The target is a DUF5678 domain-containing protein from a Thermoprotei archaeon.

Target sequence: MHGEVERKTFMLSYTFLPVKKNIVVKGVDEEIYRKVKAKASLLGIRVSDAVNMALKAWVEDFFDEQEENRRVARAFIEKNKHLKGKYLVVAKGKVMGVYDTLDEAIIVLRKLWNEGVRKAILTEIGEEKEVLEWGGGSFELISD

Starting minibinder sequence: ERELASVSVEFYEGEGGDNVIIFYWRGDEPFFVIMSIDEMRELLRRDDVDPDFRFALEVARRLQ

A model of the two together, with the target as the first chain:
Amino acid sequence: MHGEVERKTFMLSYTFLPVKKNIVVKGVDEEIYRKVKAKASLLGIRVSDAVNMALKAWVEDFFDEQEENRRVARAFIEKNKHLKGKYLVVAKGKVMGVYDTLDEAIIVLRKLWNEGVRKAILTEIGEEKEVLEWGGGSFELISD
Amino acid sequence: ERELASVSVEFYEGEGGDNVIIFYWRGDEPFFVIMSIDEMRELLRRDDVDPDFRFALEVARRLQ
Repeated sequence: MHGEVERKTFMLSYTFLPVKKNIVVKGVDEEIYRKVKAKASLLGIRVSDAVNMALKAWVEDFFDEQEENRRVARAFIEKNKHLKGKYLVVAKGKVMGVYDTLDEAIIVLRKLWNEGVRKAILTEIGEEKEVLEWGGGSFELISD
Repeated sequence: ERELASVSVEFYEGEGGDNVIIFYWRGDEPFFVIMSIDEMRELLRRDDVDPDFRFALEVARRLQ
């Protein structure tokens, strides 16, 4: 397990406080939730513990798929630097296309979304540009 | 302009209204950020947001 990745995933302005919240999630599949409760009972853990384990596993799986998509994107960009300024969409470990405008790439993301493909990457093709830091972004702007 | 300013965005109805989940990379570091739509709009108004995060916010806004 990469502890560095866990810390980078959820950054809060109150970094010294472990945060557990009561939340309401609508539309949970009853049959699946029943199985979660049964497994928690068999393992002698709280349902909340089982849910947290499932949420962690799901998030970690998301990272793995997105890392593969990112690897594909990087390889494509490295071999296609002449496409600088265009937008690349990668999903399912494949290049979906290269587009002239951000709006065109967004349309593709929406189409993938409607087809059930939620794990996609959109990136602008370009070279890293060194600029002097003068007040740009910061990681402390992390949401709840 | 920014190389590998990559993003994945999801929207959902949560406590207190509509929310967005943004996954992006800052260099090689992955970030997973959850915020309200109102917070997203406020962040887009600022001029001190990290460029990779700003790109992610802009993609999220256009997907909305």

All structures, and the effects of all mutations, are inferred from computational predictions rather than measured.

Round 1 puts tyrosine in place of the binder's first-strand Ser6 and methionine in place of its second-helix Leu63; neither has defined contacts, since the starting design cannot be placed reliably. The pair is predicted to enhance affinity, and this variant becomes the reference. Tyr6 lies against target Arg70, Ala73, Ile77, Ile121 and Thr123, while Met63 meets Ile106, Leu109, Arg110 and Trp113. Added nonpolar contact probably helps, but neither mutation can be credited alone.

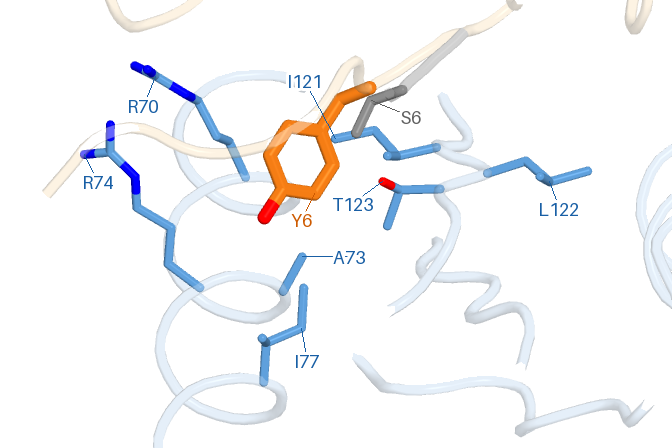
Tyrosine in place of Ser6 near target Arg70, Ala73, Ile77, Ile121 and Thr123, with the old side chain gray, the new orange and the target blue. These views use one predicted model apiece and draw its polar contacts as dashes; the discussion ignores those that don't recur across predictions.

Round 2 tests isoleucine in place of Ala5, whose backbone hydrogen-bonds to target Thr123. Modelled binding seems to improve, and the mutation is kept. The bond persists as the binder shifts, bringing its Phe11 onto target Trp113 and its Phe32 onto target Phe63, though binder Glu10 loses a salt bridge and Met63 leaves Trp113. A β-branched residue may steady the strand.

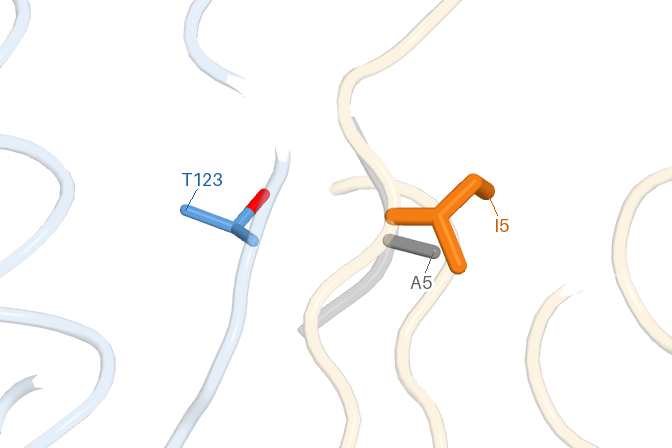
Isoleucine in place of Ala5, with target Thr123.

Round 3 places glutamine at second-strand Trp25, which rests on target Gln66, Glu67, Arg70 and Ile121 and hydrogen-bonds to Glu67. Versus the reference, the variant is predicted to bind far worse and is dropped. No reliable pose remains, probably because glutamine cannot replace the broad indole surface.

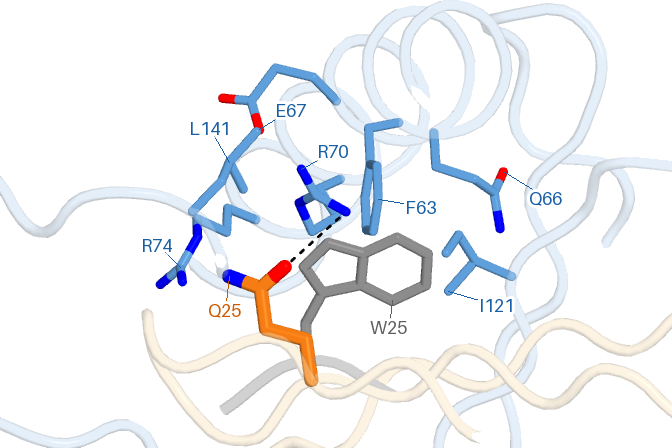
Glutamine in place of Trp25, with target Gln66, Glu67, Arg70 and Ile121.

Round 4 introduces glutamate in place of Arg2, a loop residue grazing target Lys129. The computed effect is a large reduction in binding, so arginine stays. The binder moves, its Phe11 leaves target Trp113, and Glu2 sits against target Glu127 and Glu128, where like charges may repel.

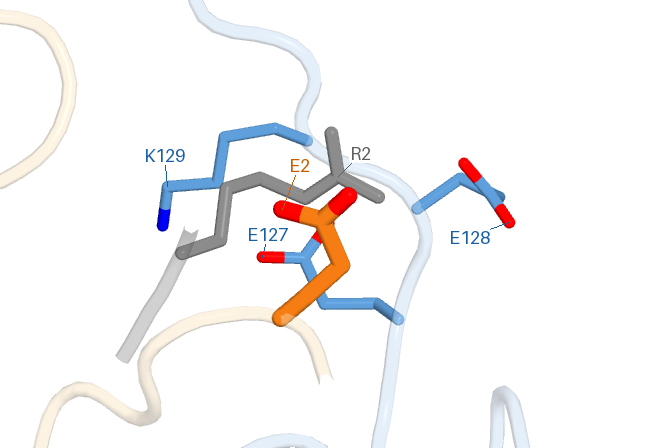
Glutamate in place of Arg2 near target Glu127, Glu128 and Lys129, with the old binder laid onto the new pose.

Round 5 tests alanine in place of Gly27, whose loop backbone hydrogen-bonds to target Arg70. In short, the prediction is much worse, and glycine is retained. The variant has no dependable placement; the loop may need a conformation that only glycine adopts easily.

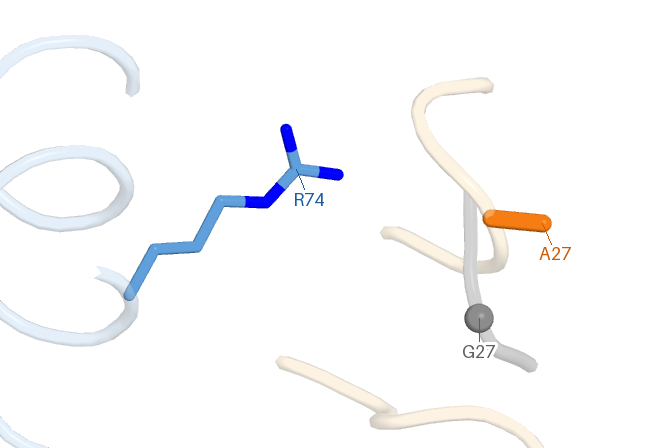
Alanine in place of Gly27, with target Arg74.

Round 6 puts methionine in place of first-strand Phe11, which lies against target Trp113. This is predicted to reduce affinity sharply and is set aside. The pose changes, but Met11 still meets Trp113, so the contacts do not explain the loss.

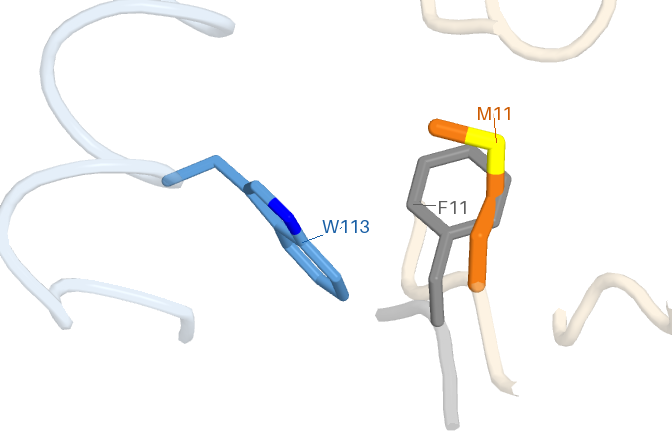
Methionine in place of Phe11, with target Trp113.

Round 7 introduces valine in place of Glu10, a strand residue touching target Phe62, Trp113 and Arg118. It seems to hurt modelled binding badly and is discarded. The binder no longer docks convincingly, perhaps because this basic patch suits a longer, acidic side chain.

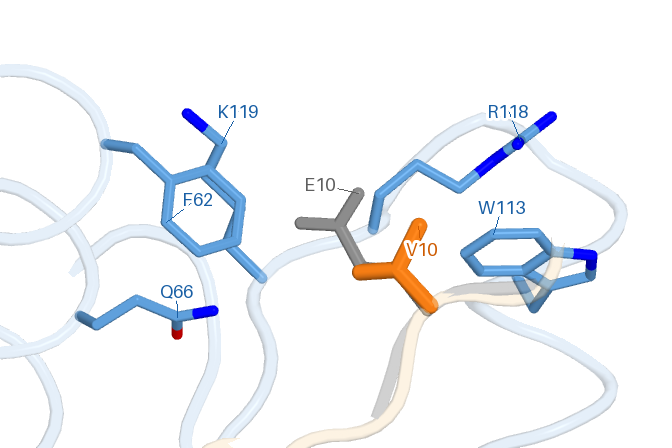
Valine in place of Glu10 near target Phe62, Trp113, Arg118 and Lys119, with the variant laid onto the earlier pose.

Round 8 tests proline in place of third-strand Ile34, which has no consistent target contact. The variant is predicted to bind better and becomes the reference. Pro34 also stays clear of the target while the pose shifts, so any benefit is presumably indirect.

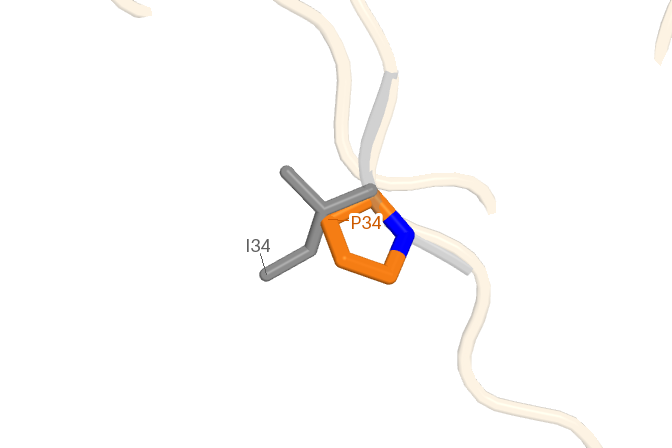
Proline in place of Ile34, with the old binder laid onto the new pose and no target residue close enough to draw.

Round 9 puts asparagine in place of Leu4, a loop residue against target Ile77 and Gly126. The computed effect is improved binding, and the mutation is carried forward. Asn4 hydrogen-bonds to the Gly126 backbone, which may outweigh two losses as the binder moves: its Trp25 bond to target Glu67 and its Met63 packing on target Arg110.

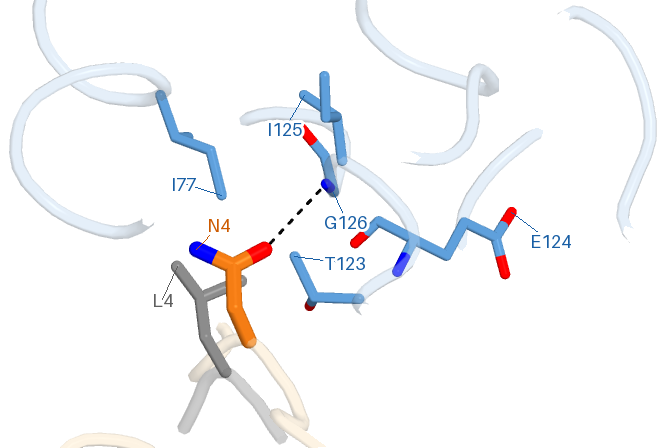
Asparagine in place of Leu4, with target Ile77 and Thr123 through Gly126.

Round 10 tests alanine in place of Glu3, a loop residue without a steady partner. In a word, the prediction is neutral, and the reference stands. Ala3 only brushes target Glu128; in a shifted pose, binder Asn4 and Tyr6 also reach that residue, to no evident benefit.

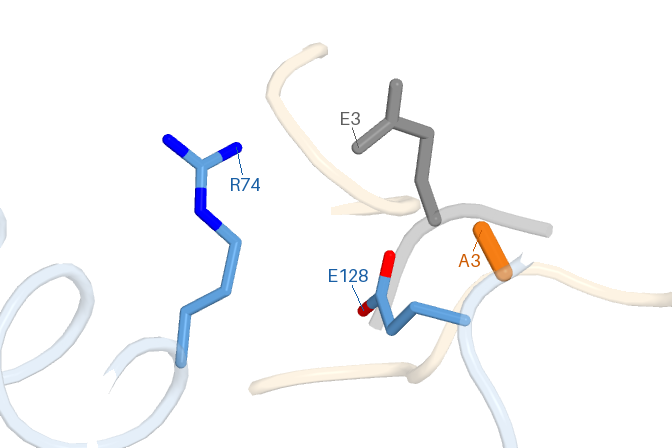
Alanine in place of Glu3, with target Arg74 and Glu128.

Round 11 puts aspartate in place of the same unengaged Glu3. It is predicted to preserve affinity and is not adopted. Asp3 skims target Glu128, and binder Trp25 regains its bond to target Glu67. This position appears to contribute little.

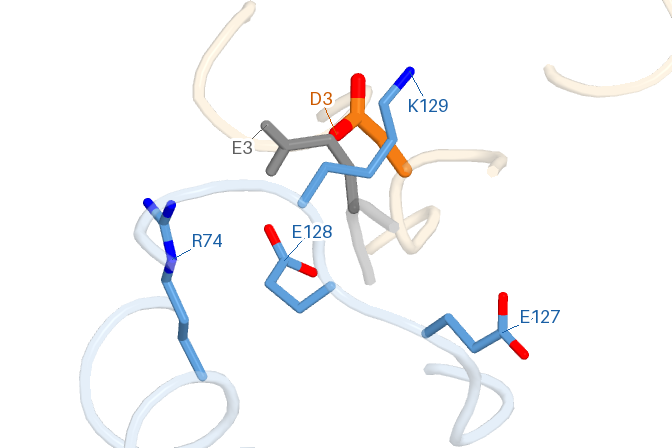
Aspartate in place of Glu3, with target Arg74, Glu127, Glu128 and Lys129.

Round 12 introduces aspartate in place of terminal Glu1, which makes no lasting target contact. The mutation seems binding-neutral in the model, leaving the reference unchanged. Asp1 is similarly free and keeps the same charge.

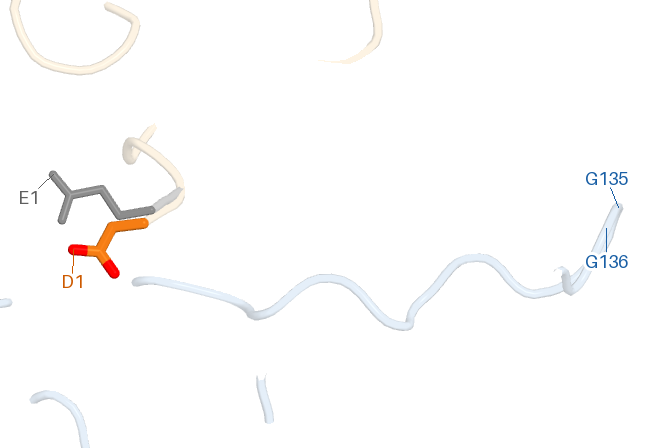
Aspartate in place of Glu1, with target Gly135 and Gly136.

Round 13 tests lysine in place of second-helix Arg62, which packs against target Leu102 and Ile106, forms a salt bridge with Asp103 and has a backbone hydrogen bond to Arg110. The variant is predicted to bind about equally well, and arginine remains. The pose shifts and the Arg110 bond is absent, but lysine keeps the packing and salt bridge, suggesting that either long cation serves.

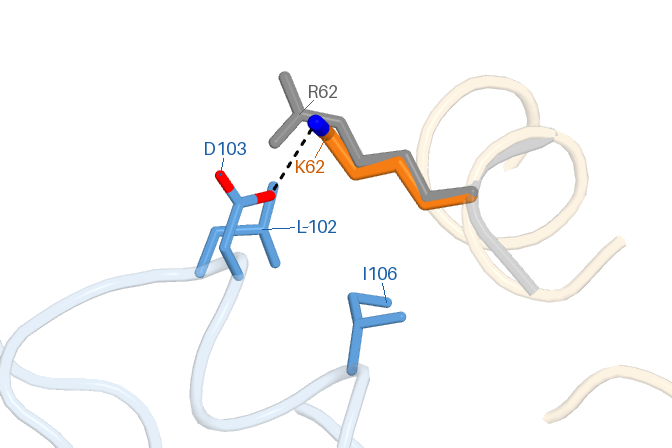
Lysine in place of Arg62 near target Leu102, Asp103 and Ile106, with the old binder laid onto the new pose.

Round 14 puts leucine in place of Phe11, still against target Trp113. This does essentially nothing to computed binding and is not kept. Leu11 maintains the contact, while binder Met63 trades target Ile106 for Arg110. An aromatic ring appears dispensable here.

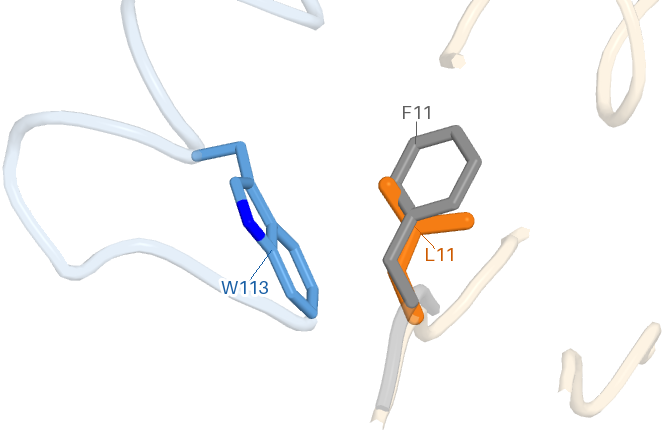
Leucine in place of Phe11, with target Trp113.

Round 15 combines tryptophan in place of Tyr6, which contacts target Arg70, Ala73, Arg74, Ile121 and Thr123, with tyrosine in place of third-strand Phe32, which rests on target Phe63. The prediction is decidedly worse, by a wide margin, and both are dropped. Trp6 adds target Ile77, but Tyr32 scarcely reaches Phe63. Binder Asn4 switches its hydrogen bond from target Gly126 to Glu124, Trp25 leaves Ile121, and Gly27 releases Arg70. Extra bulk may unseat these contacts, though the mutations cannot be separated.

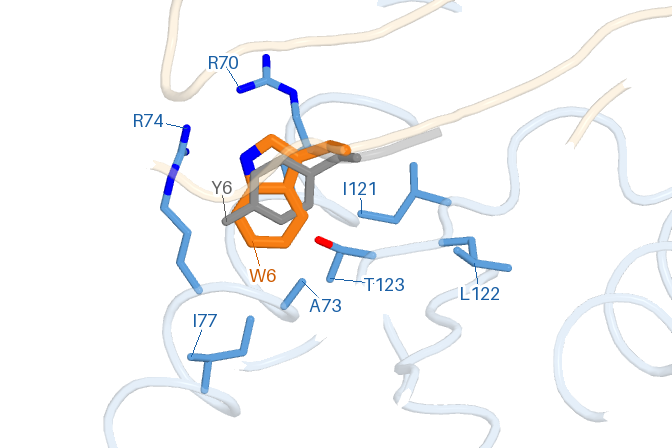
Tryptophan in place of Tyr6, with target Arg70, Ala73, Arg74, Ile77, Ile121 and Thr123.

Round 16 tests histidine in place of second-helix Phe55, which nestles against target Tyr87, Leu102 and Leu122. It is predicted to reduce affinity, so phenylalanine stays. His55 holds no steady contact, probably being too polar for this hydrophobic patch, and binder Glu1 approaches the like-charged target Glu127.

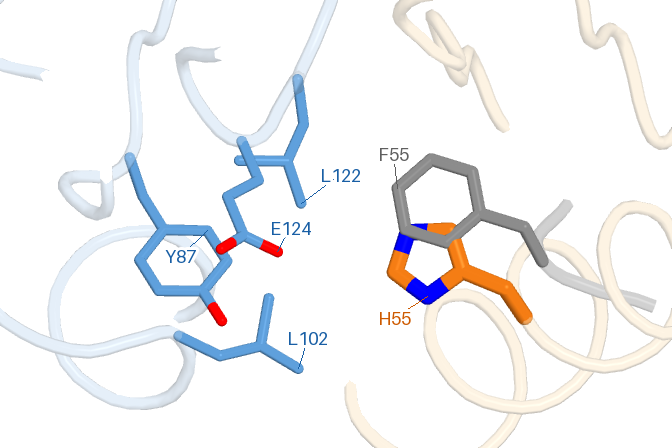
Histidine in place of Phe55, with target Tyr87, Leu102 and Leu122.

Round 17 introduces valine in place of Ile5, whose backbone bonds to target Thr123. Modelled binding seems unaffected, and isoleucine is retained. The bond survives a change of pose, consistent with either β-branched residue supporting the strand.

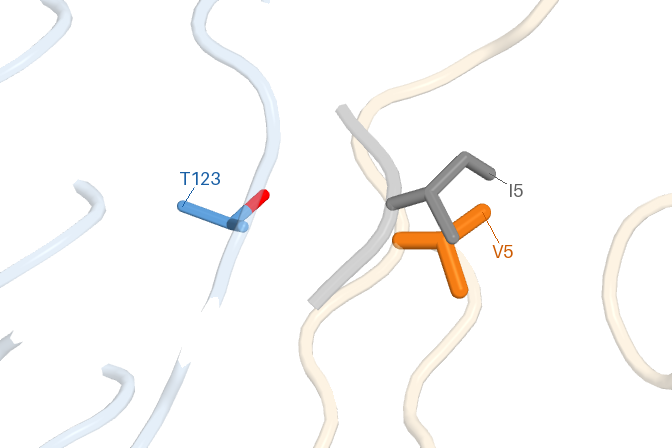
Valine in place of Ile5, with target Thr123.

Round 18 pairs histidine in place of Arg2, now grazing target Glu127, with methionine in place of Phe11, which contacts target Trp113. The variant is predicted to bind about as well as the reference and does not replace it. Both contacts persist, and binder Glu10, Trp25 and Met63 gain others. The round 6 penalty for methionine therefore seems to depend on the surrounding sequence.

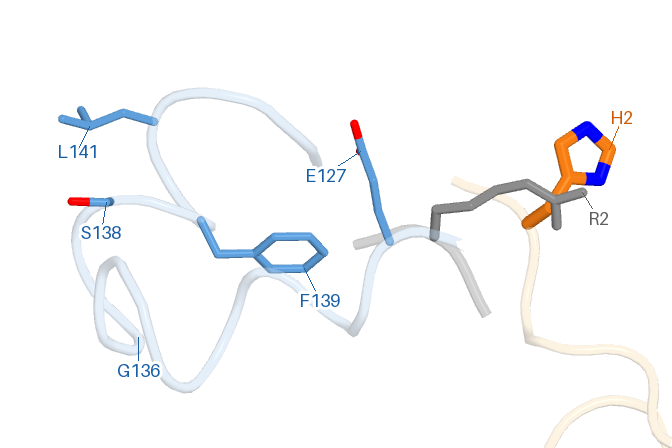
Histidine in place of Arg2, with target Glu127, Gly136, Ser138, Phe139 and Leu141.

The best design is the round 9 variant, carrying Asn4, Ile5, Tyr6, Pro34 and Met63. It has a confidently modelled interface and is predicted to bind far better than the start.

Final sequence: ERENIYVSVEFYEGEGGDNVIIFYWRGDEPFFVPMSIDEMRELLRRDDVDPDFRFALEVARRMQ

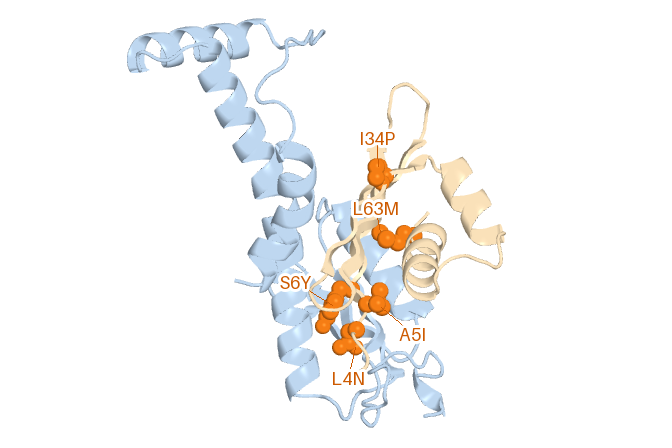
The final complex, with the target pale blue, the binder pale orange and side chains that differ from the start as orange spheres.

For this target, the predictions favor a binder strand hydrogen-bonded along target Ala120, Leu122 and Thr123 through positions 8, 7 and 5, with a β-branched residue at 5 and asparagine at 4 reaching target Gly126. Binder aromatics carry much of the packing: Tyr6 and Trp25 around target Arg70 and Ile121, Phe23 and Phe32 on target Phe62 and Phe63, and Phe55 on target Tyr87, Leu102 and Leu122. Binder Val59 and Met63 cover target Ile106, and phenylalanine or leucine at 11 suits target Trp113.

The favored models also pair charges: binder Glu10 with target Lys119, binder Asp28 with target Arg70 and Arg74, and arginine or lysine at 62 with target Asp103. Glycine is preferred at 27 and proline at 34, while positions 1 and 3 tolerate the substitutions tried. The predictions disfavor glutamate at 2, valine at 10, alanine at 27, smaller polar replacements for Trp25 or Phe55, and enlarging positions 6 and 32 together.